# Designing a minibinder against Shewanella HypA

The starting design is a 64-residue minibinder that lies along an exposed strand of Shewanella hydrogenase maturation factor HypA. All structures and outcomes here come from computation, not from measurement.

Target sequence: MHEFSIVEALLEQCERLAREQGAIGVTQVKVQLGEVSGVEPSLLATAFDGFKLGSLCERAELELEIVPLTLACNDCGASGPAHNRSMICPQCQGINTRTLTGEELLLARLELELPGDTSPLSAN

Starting binder sequence: QLSPNSRRRTIYMELQILPDGKPVIDPIVRVETDDGVSYETITVAGFTFKLIKKDGNLFEYERQ

Predicted structure:
Amino acid sequence: MHEFSIVEALLEQCERLAREQGAIGVTQVKVQLGEVSGVEPSLLATAFDGFKLGSLCERAELELEIVPLTLACNDCGASGPAHNRSMICPQCQGINTRTLTGEELLLARLELELPGDTSPLSAN
Amino acid sequence: QLSPNSRRRTIYMELQILPDGKPVIDPIVRVETDDGVSYETITVAGFTFKLIKKDGNLFEYERQ
């Protein structure tokens, strides 16, 4: 499953970054997911909820931000949102376009839980 | 002893998840703590600075 491999990679990155920060848990994971990325949002979320168990992310909530397809036209210079996920220029209806946004698959934000302040210099 | 209140930290990045979109080395671009302190890295005139902000206002900077 494409989404299963993505979630495995995501959780590895989340745990690595959390450990680098000294976190004891991850409470939120934000992913930016392009609407033409080829990744099904509901399947990704379901896989995340299953795969997170037993990890630092076990209590984490996944936040998916869907990024719409936007285009730039190489012929007329217009840019803007695509209609019906079409690669047609919204101004001149030409097909000589390029994607500006909508293909994203990015880890954008982690909210981390760290232990309470226990200074190494505290006398105990 | 540890406080029963845990601390929060938010980290921001643009890290590609898929193997064919390799992760950026040092992917974190901003860190926010629950006491209103944040860190960002910028490059000005070929020099790299770590900006330290408190409650959204520039508090300090450190040349890297």

The binder's first strand and the following loop run antiparallel to the target strand. Backbone hydrogen bonds join binder R7, R9, I11, M13, L15 and I17 to target L114, L112, L110, A108, L107 and L105, respectively. Several of these side chains also reach a neighboring target helix. Each mutant is made from the best design so far and compared with it.

## 1. Mutant I11->L

Problem: What happens when isoleucine becomes its isomer leucine in the binder's first strand?

Solution: I11->L is expected to help and is carried forward. Both side chains contact target Q21, L110 and L112, and the backbone bond to L110 remains. Binder R9 gains contact with target Q21, while binder I17 and I28 lose contact with target I6 and L17, respectively. Leucine's branching may fit this largely nonpolar patch better, though the contacts do not establish why.

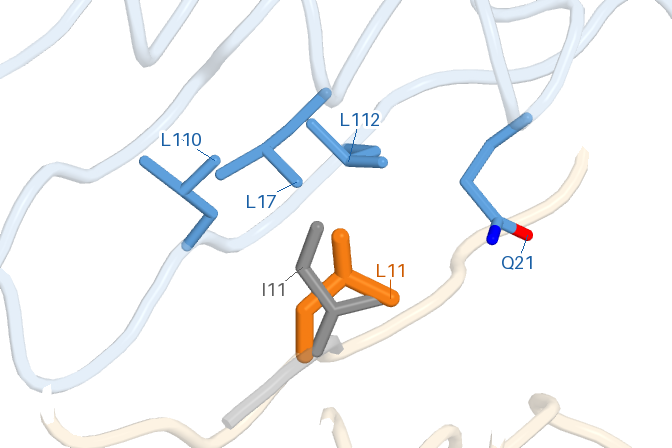
Binder I11->L beside target L17, Q21, L110 and L112, with the old side chain gray, the new one orange and the target's residues blue. Each close-up shows one of several predicted models, with close polar atoms joined by dashes; the text follows the consensus of the predictions, so the two can differ.

## 2. Mutant N5->T

Problem: Does threonine in place of asparagine matter in the binder's N-terminal loop?

Solution: N5->T is expected to make little difference and is set aside. Either residue bonds to target G116 through its backbone, which may explain the tolerance. Binder S3 loses its hydrogen bonds to target E113 at no evident cost.

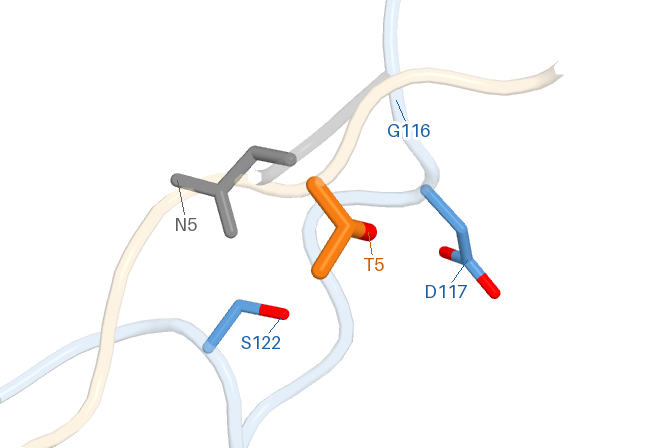
Binder N5->T with target G116, D117 and S122.

## 3. Mutant R7->L

Problem: How does leucine compare with arginine near the start of the binder's first strand?

Solution: R7->L is expected to hurt greatly and is dropped. The backbone pairing with target L114 survives, but arginine's hydrogen bond to the target P115 backbone gives way to simple contact with G116. Binder R9 also loses contact with target Q21. Leucine's side chain cannot donate a hydrogen bond, a plausible cause of the decline.

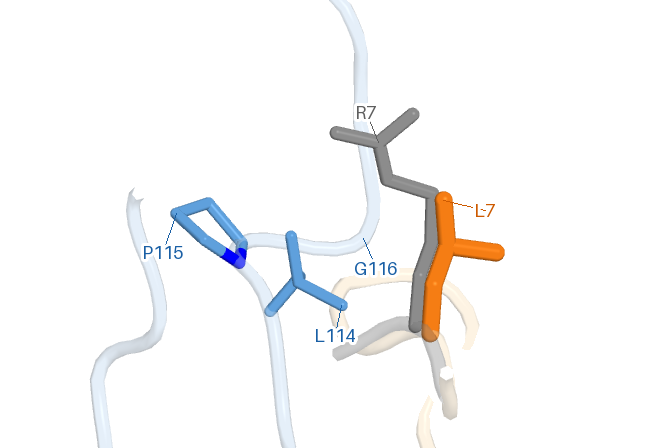
Binder R7->L with target L114, P115 and G116.

## 4. Mutant L2->P

Problem: What does proline do near the binder's N terminus?

Solution: No real change is expected from L2->P, so it is not kept. Leucine rests against target E113, whereas proline finds no lasting partner, and binder S3 loses a hydrogen bond to E113. These peripheral contacts appear dispensable.

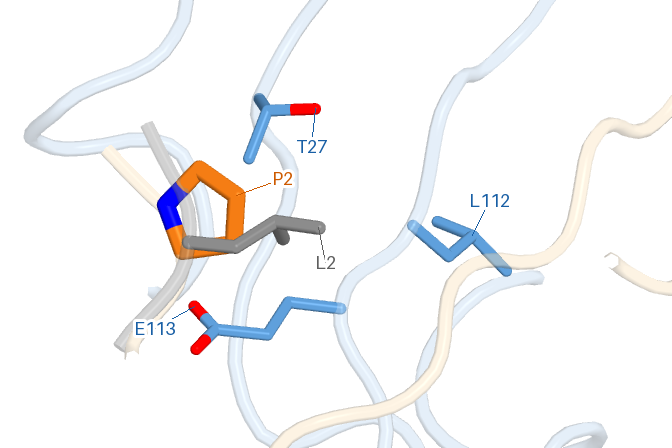
Binder L2->P with target T27, L112 and E113.

## 5. Mutant I17->R

Problem: What follows from exchanging isoleucine for arginine in the loop after the binder's first strand?

Solution: I17->R is expected to help greatly, and this mutant becomes the best design so far. Isoleucine sits among target A9, L10, V31, L105, L106 and L107, with a backbone bond to L105. Arginine gives up that bond and lies against A9 and Q13 on the target helix. Binder R8, M13 and T43 gain contact with target E111, L17 and E20, respectively, while binder R9 lets go of target Q21 and binder P19 of target S5. The shifts are widespread, and they do not clearly explain why leaving a hydrophobic pocket is favorable.

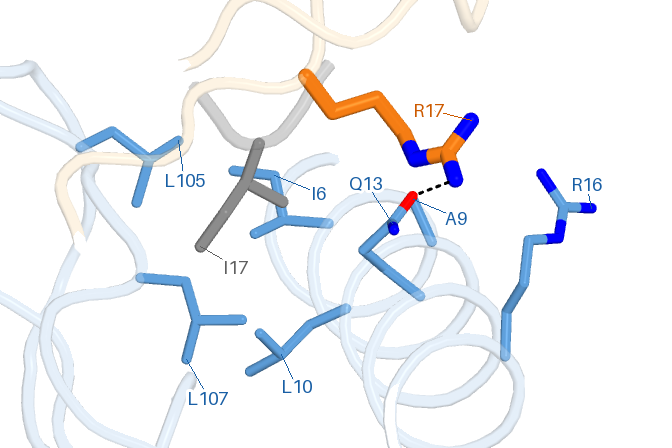
Binder I17->R with target I6, A9, L10, Q13, R16, L105 and L107.

## 6. Mutant Y12->L, A45->P

Problem: How does the binder fare with leucine in its first strand and proline in a later loop?

Solution: Together, Y12->L and A45->P are expected to hurt badly, and neither is kept. Beforehand, binder Y12 lies against target R109 and the binder A45 backbone bonds to target E20. The mutant cannot be placed reliably on the target. Leucine lacks a ring to lay against arginine, and proline lacks a backbone NH, so either could be responsible.

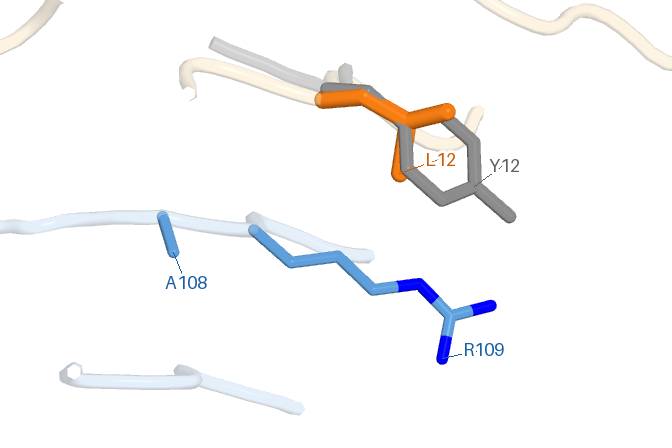
Binder Y12->L with target A108 and R109.

## 7. Mutant M13->W

Problem: What is the effect of tryptophan in place of methionine just past the binder's first strand?

Solution: M13->W is expected to hurt considerably and is discarded. Tryptophan retains methionine's contacts with target L17 and L107 and its backbone bond to A108, and also presses against A108, R109 and L110. However, binder L11 loses side-chain contact with target L110, and binder L15 loses both its contact with target Q13 and its backbone bond to L107. The rigid ring probably crowds its neighbors out of place.

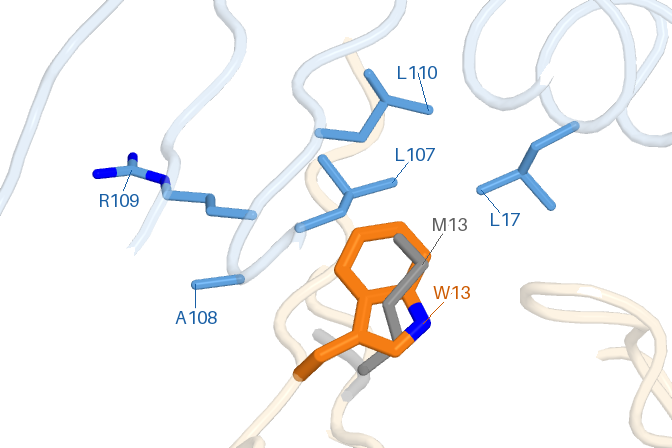
Binder M13->W with target L17, L107, A108, R109 and L110.

## 8. Mutant Y12->N, E14->A

Problem: What happens with smaller side chains on both sides of binder M13?

Solution: The pair Y12->N and E14->A is expected to hurt severely and is left behind. Binder Y12 covers target R109 and binder E14 only grazes target L107, but after the replacements no dependable binding arrangement emerges. Both mutants lacking Y12 fare poorly, which suggests that the ring matters, although neither isolates it.

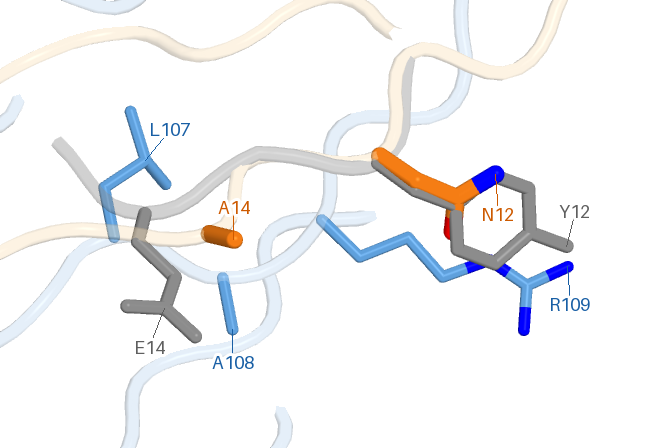
Binder Y12->N and E14->A with target L107, A108 and R109.

## 9. Mutant S6->T

Problem: Does an added methyl group matter just before the binder's first strand?

Solution: S6->T is expected to be about neutral, and serine stays. Threonine still touches target E113 but lacks serine's hydrogen bond to it. That bond seems to contribute little, perhaps because water competes for it.

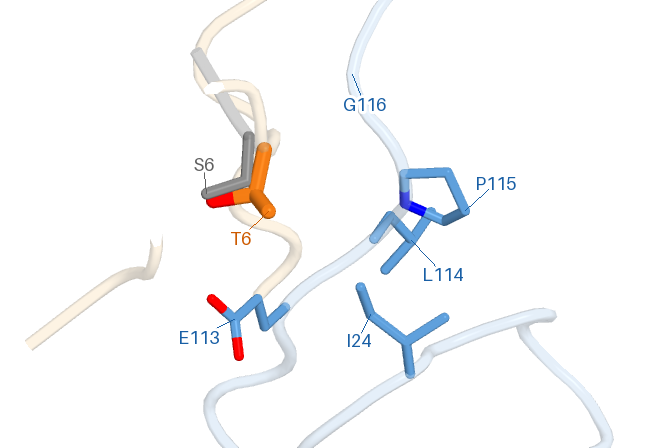
Binder S6->T with target I24, E113, L114, P115 and G116.

## 10. Mutant L11->R, T43->I

Problem: What comes of arginine in the binder's first strand combined with isoleucine in its third?

Solution: L11->R with T43->I is expected to hurt sharply, so both are dropped. Binder L11 nestles among target Q21, L110 and L112, while binder T43 touches target E20 and bonds to Q21 through a backbone group. The mutant's position on the target is uncertain. A charge among leucines could be costly, as could a nonpolar side chain beside glutamate, and the effects cannot be separated.

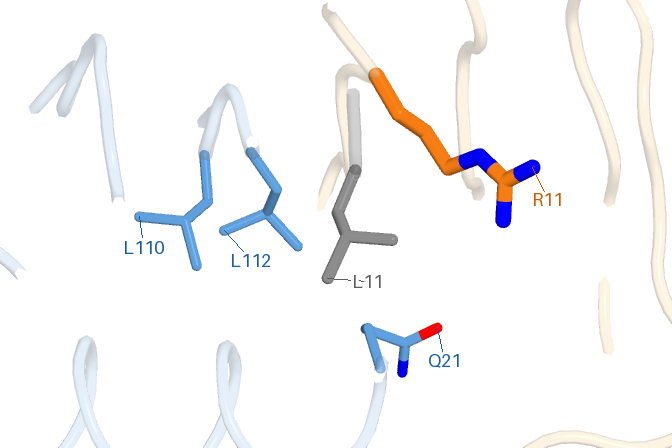
Binder L11->R with target Q21, L110 and L112, the mutant laid onto the earlier design's pose.

## 11. Mutant L2->K

Problem: Does a positive charge near the binder's N terminus change anything?

Solution: L2->K is expected to leave binding much the same and is not adopted. Leucine leans on target E113, while lysine merely brushes it and forms no salt bridge. As with proline, the result suggests that little depends on this position.

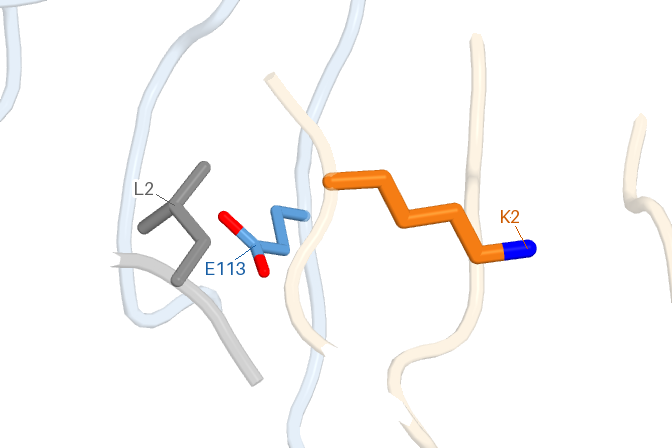
Binder L2->K with target E113, the old binder laid onto the new pose.

## 12. Mutant R8->Y

Problem: How does tyrosine compare with arginine at position 8 of the binder's first strand?

Solution: R8->Y is expected to hurt heavily, and arginine stays. Binder R8 lies along target E111 and forms a salt bridge with it, whereas the mutant has no trustworthy placement. Neutral tyrosine cannot supply that charge pairing, which probably helps hold the strands in register.

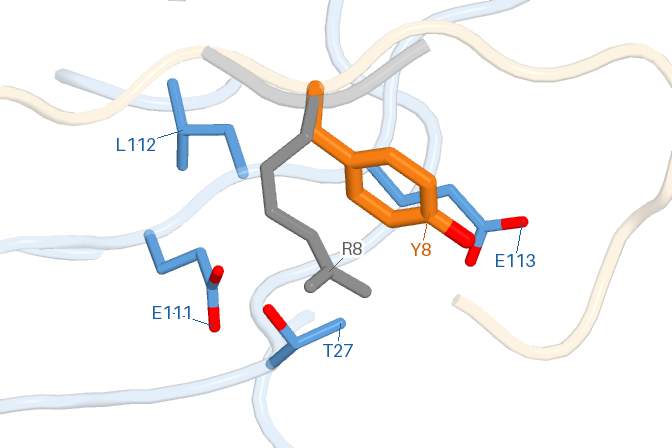
Binder R8->Y with target T27, E111, L112 and E113.

## 13. Mutant T10->H

Problem: What does histidine do in place of threonine midway along the binder's first strand?

Solution: T10->H is expected to hurt and is not kept. Threonine simply touches target R109, while histidine touches and hydrogen-bonds to both R109 and E111. The added contacts do not explain the decline. Threonine's preference for strands may count for more than these bonds.

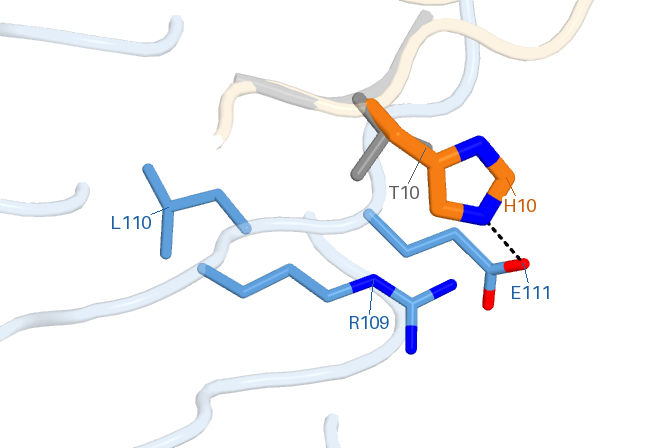
Binder T10->H with target R109, L110 and E111.

## 14. Mutant E14->K, P23->T

Problem: What results from reversing a charge and replacing a proline at two binder loop positions?

Solution: E14->K and P23->T together are expected to help, and both are carried forward. Where glutamate only grazes target L107, lysine reaches a hydrogen bond with target Q32 and lies against L106. Binder position 23 only skims target Q13, before and after. Binder R9 regains a hydrogen bond to target Q21, while binder L11 and L15 lose side-chain contact with target L110 and L107, respectively. Lysine's reach is a plausible benefit, but neither replacement is tested alone.

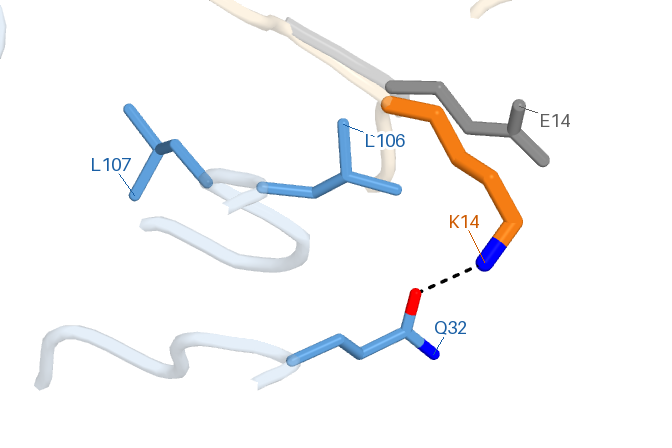
Binder E14->K with target Q32, L106 and L107.

## 15. Mutant L11->I

Problem: What happens if binder position 11 now returns to isoleucine?

Solution: Little change is expected from L11->I, so leucine stays. Isoleucine keeps the contact with target Q21 and the backbone bond to L110 but loses touch with L112. Leucine's earlier advantage seems to depend on the surrounding sequence.

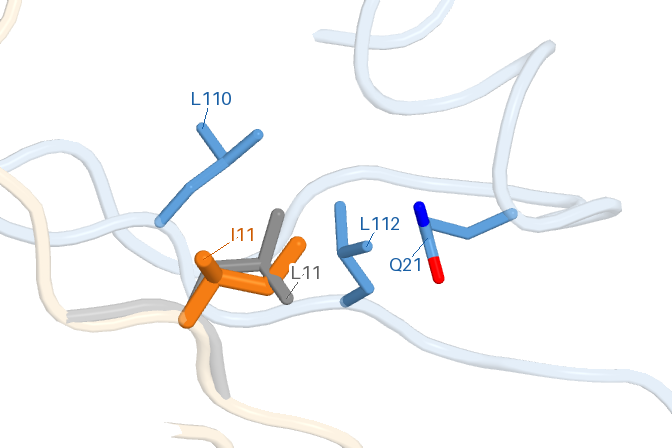
Binder L11->I with target Q21, L110 and L112.

## 16. Mutant R17->I

Problem: What happens if binder position 17 now returns to isoleucine?

Solution: R17->I is expected to help and is kept. Arginine, by now in a salt bridge with target E12, gives way to isoleucine tucked among target I6, A9, L10, V31, L105, L106 and L107. The backbone bond to L105 returns. Binder L11, L15 and P19 gain contact with target L17, L107 and S5, respectively, while binder L15 leaves target L17. Burying a nonpolar side chain makes chemical sense, yet the opposite replacement is favored in mutant 5. The intervening E14->K and P23->T may alter what this loop prefers.

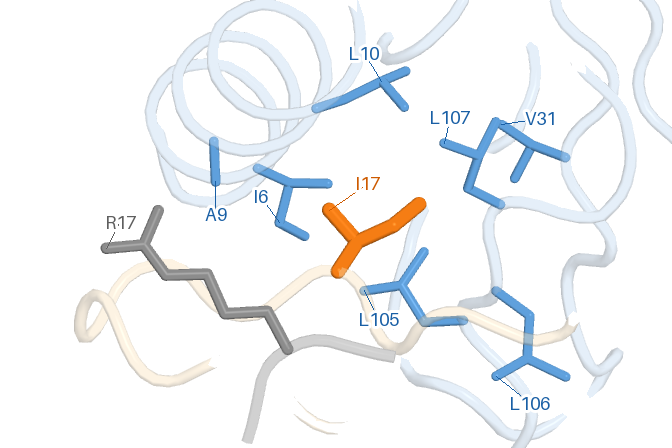
Binder R17->I with target I6, A9, L10, V31, L105, L106 and L107.

## The final design

The best design overall carries I11->L, E14->K and P23->T. It is predicted to bind far better than the start, and its interface is modelled with confidence.

Final binder sequence: QLSPNSRRRTLYMKLQILPDGKTVIDPIVRVETDDGVSYETITVAGFTFKLIKKDGNLFEYERQ

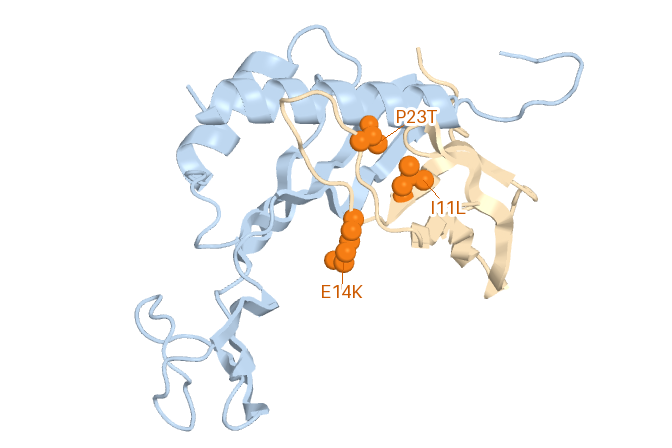
The final complex, with the target pale blue, the binder pale orange and the side chains that differ from the start as orange spheres.

## What this target wants

The predictions favor a binder whose backbone pairs along target L105 to L114, with nonpolar side chains facing the neighboring helix. Leucine or isoleucine suits binder position 11, and flexible methionine suits 13. Binder L15 sits against target Q13 and L107, and isoleucine at 17 fills the hydrophobic pocket when K14 and T23 are present, though arginine is preferred without them.

Among the binder's polar positions, the predictions favor arginine at 7 near the target P115 backbone, arginine at 8 against target E111, and threonine at 10 beside target R109. Binder Y12 against target R109, K14 toward target Q32, and T43 and A45 near target E20 also look worth keeping, though they are tested only in pairs. Binder positions 2, 5 and 6 tolerate the replacements tried.

The predictions argue against leucine at binder position 7, tyrosine at 8, histidine at 10 and tryptophan at 13, and less certainly against a charge at 11 or proline at 45. Extra contacts alone are no reason to expect better binding, especially when they disturb the backbone pairing.